# Designing a minibinder against a Proteiniclasticum acetyltransferase

The target was ribosomal-protein-alanine N-acetyltransferase from Proteiniclasticum.

Target sequence: MEDMLFETERLYFRALQKEDLEEIMEIWGDDEVMAWSGGAGTREQEERSISFYQTMQKERGFSPYLVLLKETEEAVGVCGFNPPVESFDAELLYHFKKRHWGKGYATESVLGVTQYAKEILHLRSIISSADPRNTSSQKVLEKAGYRYIGMKWYEDLSQEEPTYVWESDETA

Starting binder: MSDEEEVRRSVLESLRKTISDEEFDEFIELLRNADIEDSLDSLSTDDFIDVVFRLFMKVFGKKR

In silico complex, binder last:
Amino acid sequence: MEDMLFETERLYFRALQKEDLEEIMEIWGDDEVMAWSGGAGTREQEERSISFYQTMQKERGFSPYLVLLKETEEAVGVCGFNPPVESFDAELLYHFKKRHWGKGYATESVLGVTQYAKEILHLRSIISSADPRNTSSQKVLEKAGYRYIGMKWYEDLSQEEPTYVWESDETA
Amino acid sequence: MSDEEEVRRSVLESLRKTISDEEFDEFIELLRNADIEDSLDSLSTDDFIDVVFRLFMKVFGKKR
Repeated sequence: MEDMLFETERLYFRALQKEDLEEIMEIWGDDEVMAWSGGAGTREQEERSISFYQTMQKERGFSPYLVLLKETEEAVGVCGFNPPVESFDAELLYHFKKRHWGKGYATESVLGVTQYAKEILHLRSIISSADPRNTSSQKVLEKAGYRYIGMKWYEDLSQEEPTYVWESDETA
Repeated sequence: MSDEEEVRRSVLESLRKTISDEEFDEFIELLRNADIEDSLDSLSTDDFIDVVFRLFMKVFGKKR
């Protein structure tokens, strides 16, 4: 588990590397995985995304993380953070390979990355949203203890989305 | 050159490598407009980096 940042019961998490491109194409390059998130990217686009997020991790100290099974070291998804939105310290982002859906990995990952954000990154607040039709993602956020705050407009997808927040107890 | 100026330049140089010349010109225009409105030079390095990454996200980031 080289370069591990943190772990959960079944999973460990590390920053993205350029060598992850084939794994990333099964996630961000997959039409079904990205159906509610603006669609799958091309290989060239995802190479650029990895480079961008490597820079973000280096210079800002957080980014989306590759999620790997401890038992097999197989990558199952991505879970972590996009840059701050409005007054929130980060935006939650997660996508998982279709063959790994229904195993509780998303909920476990969101709980784990949120604890990491609180204890190690010292983030005070995280915003997350999902396409209104993506009921599975909304259930993950509810199970992870994110608080529903209503529908908000998101310019990038030109739609209103159910929006959730997590806030550290120490600031509330 | 201060350490903070080197960090700011390094971030921009790293981002330059990820996009085309045309895309970079568009990004630089967004950054110049933000500087006019928000005086980017007065921000902490962390706040500057957050603004830069948010502007770049409008073009190249992954959507939730």

Every structure and binding effect described here was computed, and none was measured.

## The first and third helices

Given the mutations Val7 to Arg and Ser10 to Tyr, the first variant was expected to bind better than the starting design. Both original residues, on the binder's first helix, only grazed the target. Arg7 formed a salt bridge with target Glu59 and hydrogen-bonded to its backbone, while Tyr10 lay against target Lys58 and Glu59. The longer side chains apparently closed a gap, and this variant became the template.

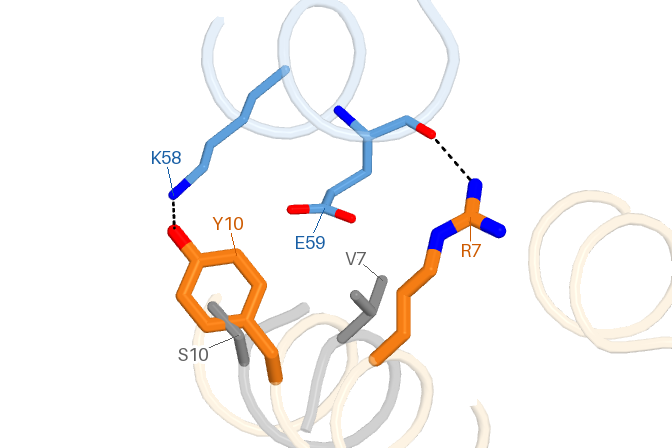
Val7 to Arg and Ser10 to Tyr beside target Lys58 and Glu59, with old side chains gray, new ones orange and target residues blue. In every panel, a dashed line is a polar contact in that particular model; the description keeps to bonds found in a majority of the models.

Arg54 to Glu with Phe56 to Leu, on the third helix, seemed to hurt predicted binding. Glu54 gave up a glancing contact with target Pro83 and Pro84. Leu56 still met target Phe52, but binder Leu15 no longer did. Thinner packing around that ring may have mattered, though the mutations were not separated.

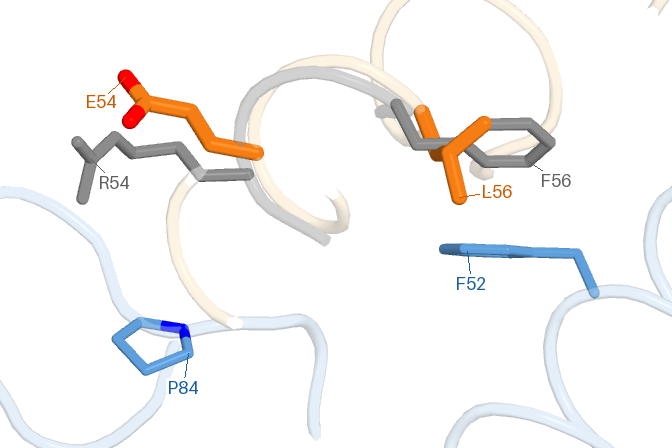
Phe56 to Leu and Arg54 to Glu, with target Phe52 and Pro84.

Per the model, binding moved sharply downward after Phe53 to Arg and Arg54 to Phe. Phe53 had nestled among target Phe52, Thr55, Met56, Glu59, Arg60 and Pro83. Arginine lost that packing and put a positive charge near target Arg60, a likely penalty. Phe54 reached target Glu155 and Asp156, but binder Arg7 lost its hold on Glu59.

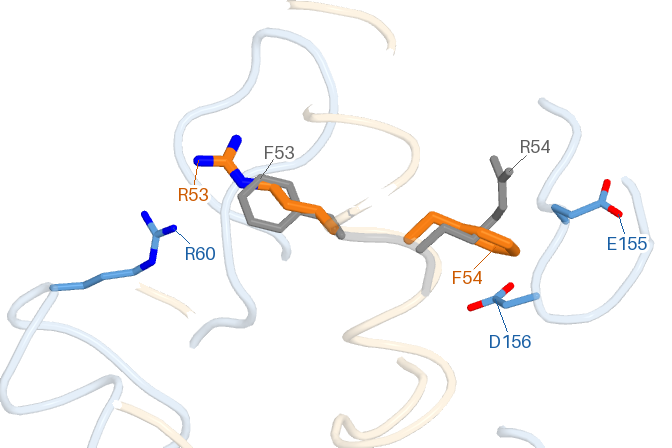
Phe53 to Arg and Arg54 to Phe near target Arg60, Glu155 and Asp156, with the old binder laid onto the new pose.

## The tail and the helices beside it

For Arg64 to Gln, the model expected binding to hold. The binder's terminal arginine had formed salt bridges with target Asp156 and Glu161 and a hydrogen bond with Ser129. Glutamine traded these for contacts with target Leu93 and Tyr94, suggesting that the charge was dispensable.

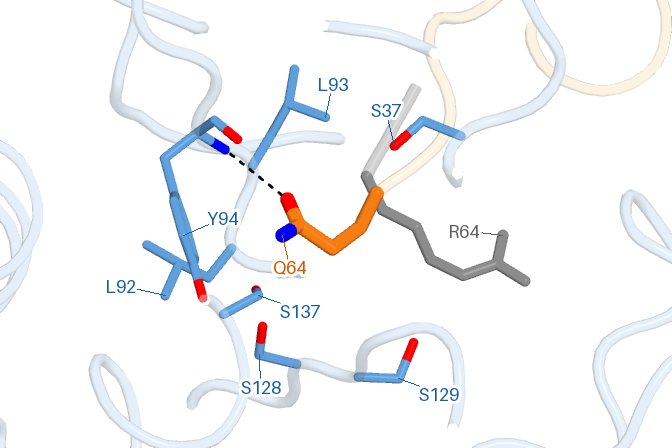
Arg64 to Gln, with target Ser37, Leu93, Tyr94 and Ser129 among the residues shown.

Arg64 to Phe also kept predicted binding steady. The ring abandoned the acidic partners and settled against target Trp28, Met34, Leu93 and His95. The tail seemed able to find different neighbors for different chemistry, with no net gain.

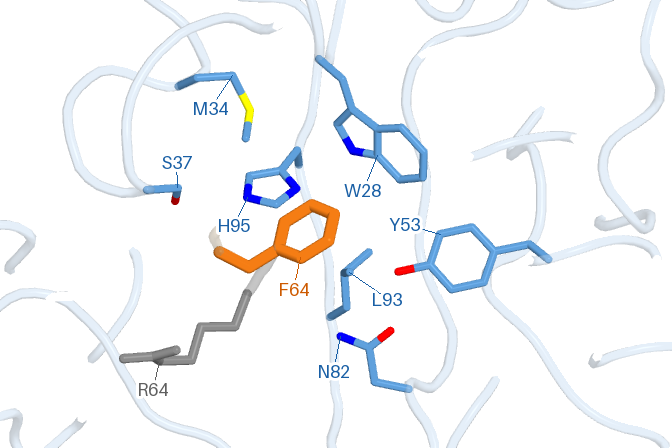
Arg64 to Phe near target Trp28, Met34, Leu93 and His95.

Leu15 to Phe against the template was a predicted tie. This first-helix residue kept its contact with target Phe52 and extended to Thr55, but the added bulk brought no evident benefit.

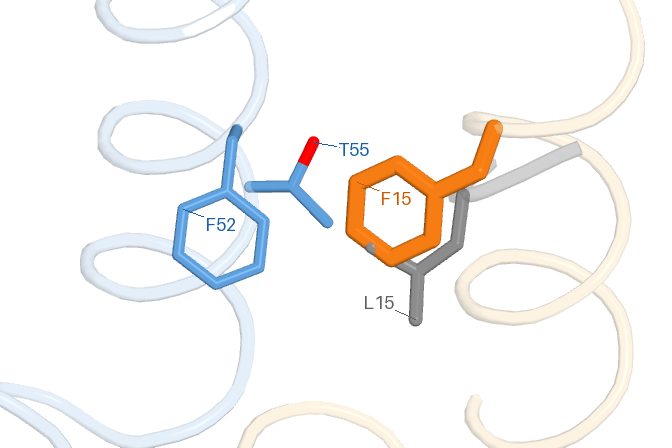
Leu15 to Phe beside target Phe52 and Thr55.

With Arg7 to Asn and Arg54 to Phe, the variant was expected to fall far short of the template. Neither new residue held onto the target, and binder Tyr10 and Val11 also came away from target Glu59. The short, neutral asparagine probably left the first helix unanchored, though Phe54 may have shared the cost.

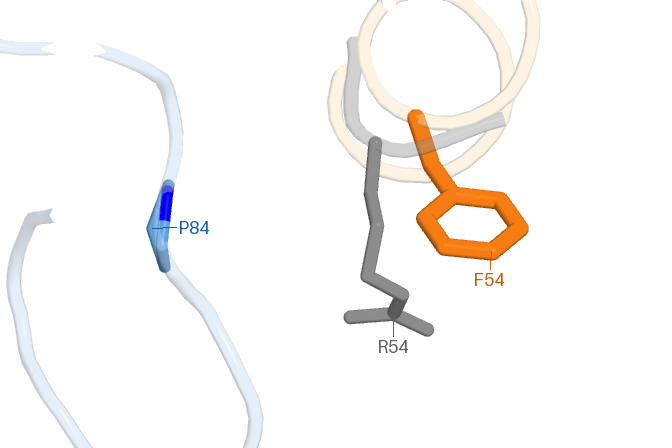
Arg54 to Phe near target Pro84.

Leu15 to Val with Arg64 to Val seemed not to matter for predicted binding. Val15 no longer reached target Phe52, and Val64 rested on target Glu91 and Leu93 without the arginine's salt bridges. A new bridge from binder Asp46 to target Arg60 may have compensated.

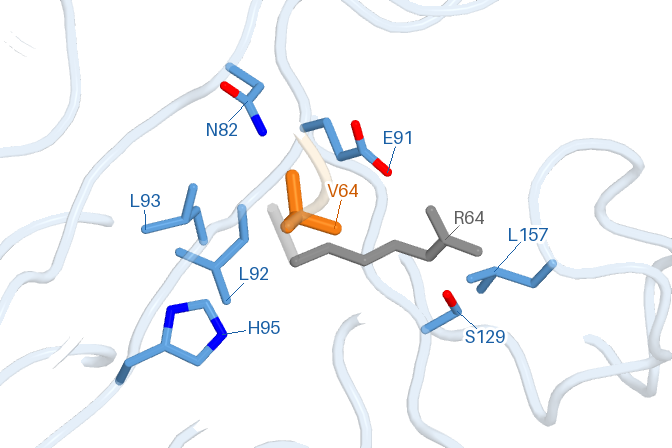
Arg64 to Val, with target Glu91, Leu93 and neighboring residues.

## Around target Glu59

Modelled binding moved neither up nor down after Tyr10 to Asn and Asp46 to Asn. Asn10 merely brushed target Glu59, losing the tyrosine's packing. On the third helix, Asn46 met target Arg60, where the aspartate had made no lasting contact.

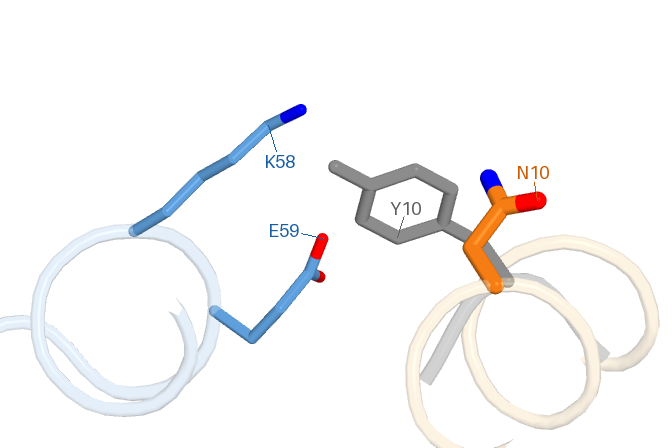
Tyr10 to Asn beside target Lys58 and Glu59.

For Tyr10 to Ala, the model again expected binding to hold. Alanine lost the contacts with target Lys58 and Glu59 altogether. That the ring could go so cheaply pointed to Arg7 as the main source of the first variant's gain.

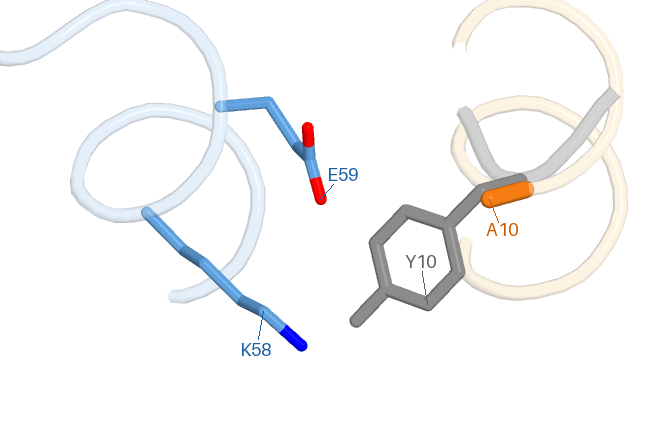
Tyr10 to Ala beside target Lys58 and Glu59.

Arg7 to Gln lowered predicted binding. Glutamine kept neither the salt bridge to target Glu59 nor the hydrogen bond to its backbone. This mutation isolated position 7, and suggested that it needed arginine's reach and positive charge rather than polarity alone.

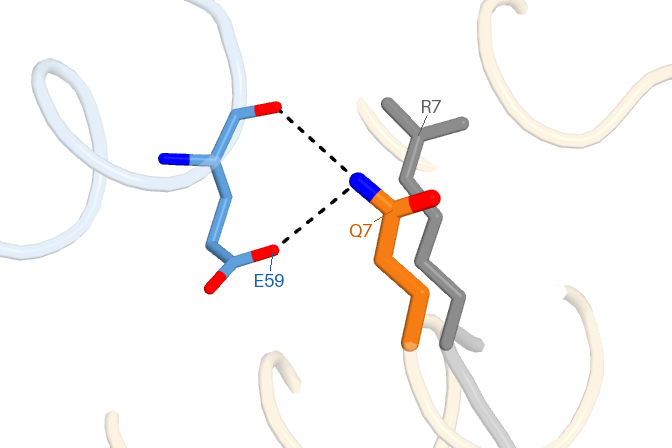
Arg7 to Gln opposite target Glu59.

With Val11 to Thr, the predicted advantage went to the template. Valine had packed against target Glu59, whereas threonine hardly met it. The two are similar in shape, so replacing a methyl with a hydroxyl probably spoiled a small nonpolar contact.

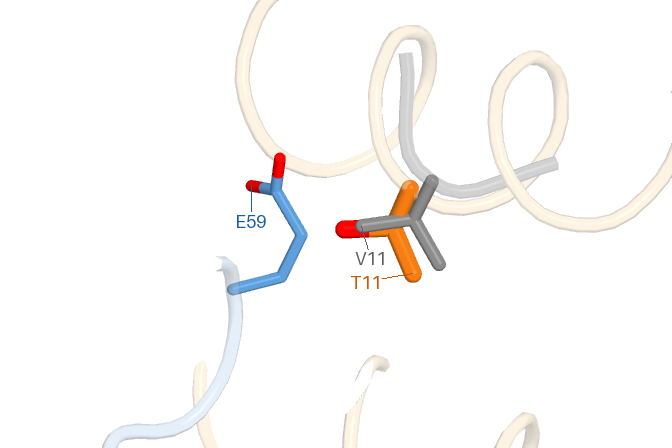
Val11 to Thr beside target Glu59.

## Target Arg60 and the flanking contacts

Given Asp50 to Glu and Arg64 to His, the variant was expected to bind much more weakly than the template. Asp50, on the third helix, had formed a salt bridge with target Arg60 and packed against Pro84; glutamate only skimmed both. His64 hydrogen-bonded to target Glu91, Ser129 and Glu161. The earlier tolerance at position 64 made Glu50 the likelier cause, without proving it.

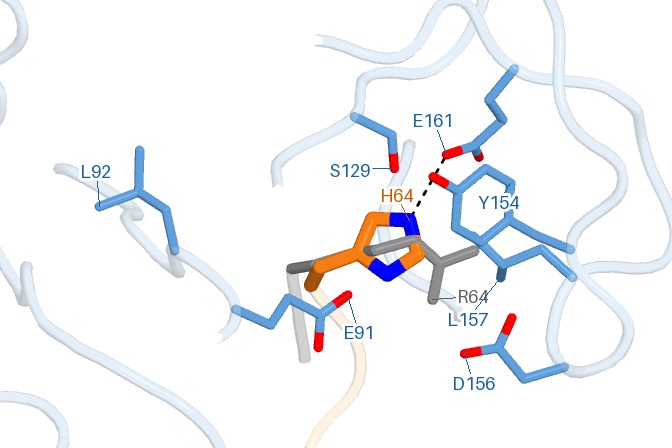
Arg64 to His near target Glu91, Ser129, Tyr154 and Glu161.

Ser14 to Asp with Lys63 to Arg appeared to weaken modelled binding. On the first helix, Asp14 exchanged packing on target Thr55 for a salt bridge with Lys58, but sat near the like charge of Glu59. In the tail, position 63 left target Trp28 and Glu46 for Ser37, His95, Asp156 and Leu157. Either the repulsion or the relocation could have been responsible.

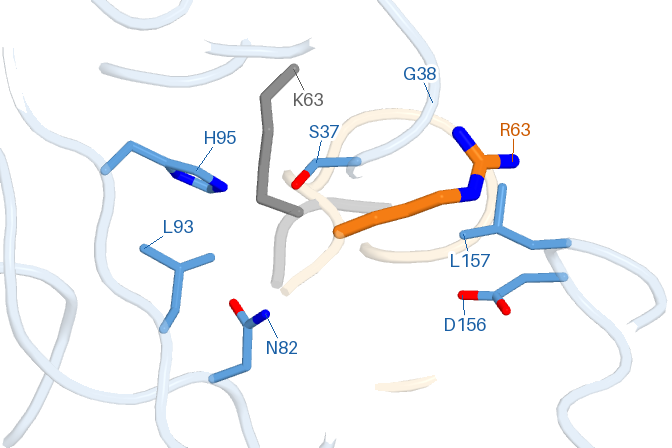
Lys63 to Arg near target Ser37, His95, Asp156 and Leu157.

Per the model, binding moved downward after Asp50 to Ser. Serine still touched target Pro84 and hydrogen-bonded to Arg60, but a neutral hydroxyl was apparently a poor substitute for the salt bridge.

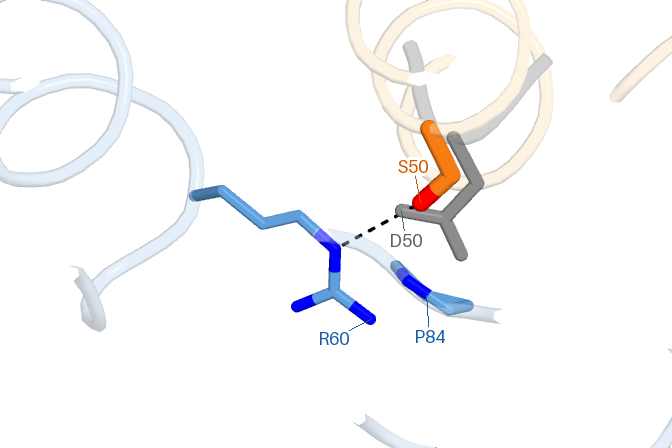
Asp50 to Ser beside target Arg60 and Pro84.

For Arg7 to Ile with Tyr10 to His, the model expected binding to fall. His10 hydrogen-bonded to target Glu59, but Ile7 made no stable contact. This matched the other variants lacking Arg7, and suggested that a neighboring hydrogen bond could not replace it.

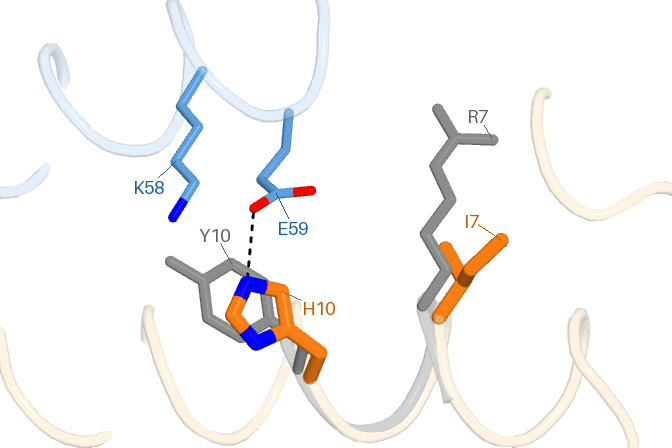
Arg7 to Ile and Tyr10 to His beside target Lys58 and Glu59.

Glu23 to Ser with Asp50 to Thr reduced predicted binding. Ser23, on the second helix, lost the salt bridge to target Arg48, and Thr50 kept target Pro84 but lost Arg60. Each mutation removed an acid facing an arginine, so their shares were unclear.

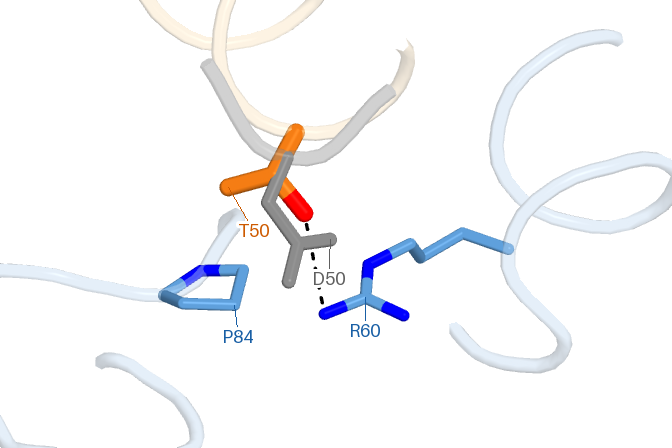
Asp50 to Thr beside target Arg60 and Pro84.

## Around target Phe52

Asp50 to Glu with Met57 to Phe came out behind the template in predicted binding. This time Glu50 kept the salt bridge to target Arg60, and Phe57 added target Asn82 to the methionine's contacts with Phe52 and Pro83. However, binder Phe53 slipped off Pro83, and Arg7 lost its hydrogen bond to the Glu59 backbone. The larger side chains may have nudged the helices out of place.

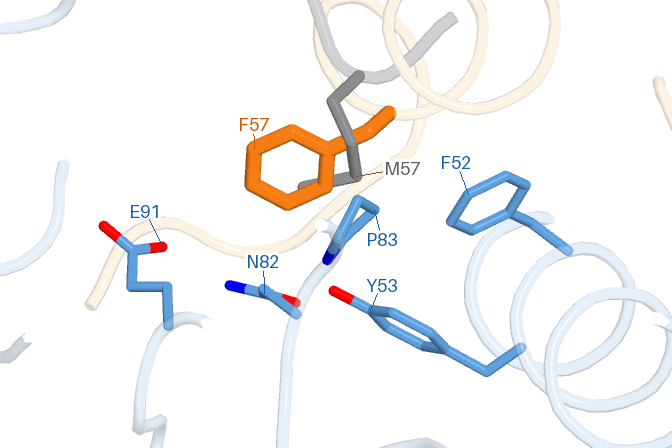
Met57 to Phe near target Phe52, Asn82 and Pro83.

Given Lys62 to Met, the variant was expected to far surpass the template. The lysine, in the tail, had only grazed target Ser37 and Asp156. Methionine instead packed against target Arg48, Ser49 and Phe52, while binder Ile19 also came against Arg48. An uncharged, flexible chain plausibly suited the aromatic ring and the arginine's aliphatic stem, where lysine would have faced a like charge. This mutation was kept.

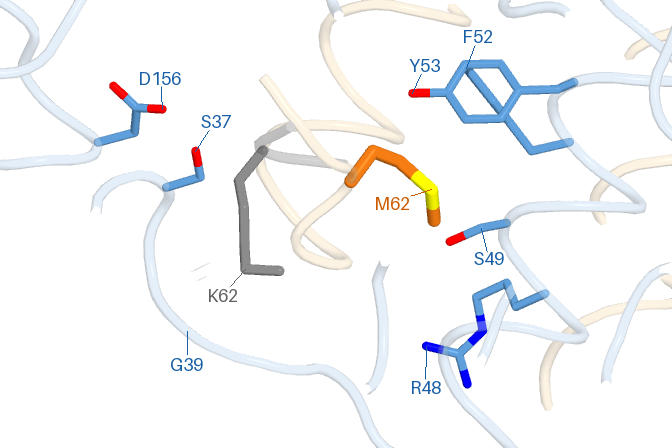
Lys62 to Met, with target Ser37, Arg48, Ser49, Phe52 and Asp156 among the residues shown.

## What the predictions favored

The best design carried Val7 to Arg, Ser10 to Tyr and Lys62 to Met. It was predicted to bind far better than the start, with a confidently modelled interface.

Final binder: MSDEEERRRYVLESLRKTISDEEFDEFIELLRNADIEDSLDSLSTDDFIDVVFRLFMKVFGMKR

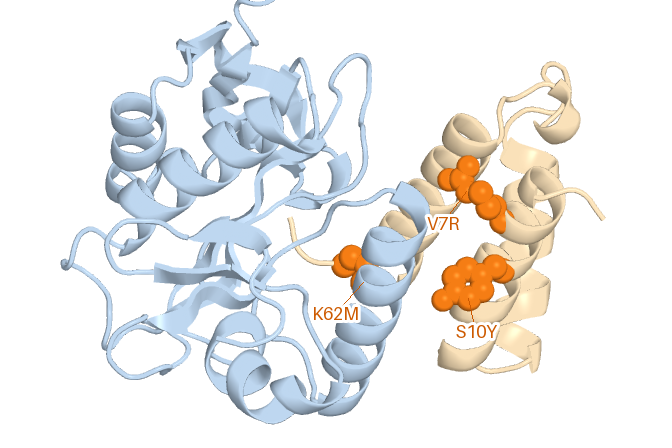
The final complex, with the target pale blue, the binder pale orange and the changed side chains as orange spheres.

The predictions favored nonpolar packing along the target helix bearing Arg48, Phe52 and Met56. Binder Met62 gave the clearest gain there, alongside Phe53, Phe56 and Met57, although those three were only mutated in pairs with other positions. At the end of that helix, the model preferred complementary charges: binder Arg7 for target Glu59, supported by nonpolar Val11, and the short acid Asp50 for target Arg60.

Binder positions 10, 15 and 64 tolerated quite different side chains, and extra contacts there brought no predicted gain. The changes to avoid were removing the charge at 7 or 50, making 11 polar and leaving lysine at 62. Paired mutations also argued, less firmly, against lengthening Asp50, or placing a base at 53 near target Arg60 or an acid at 14 near target Glu59.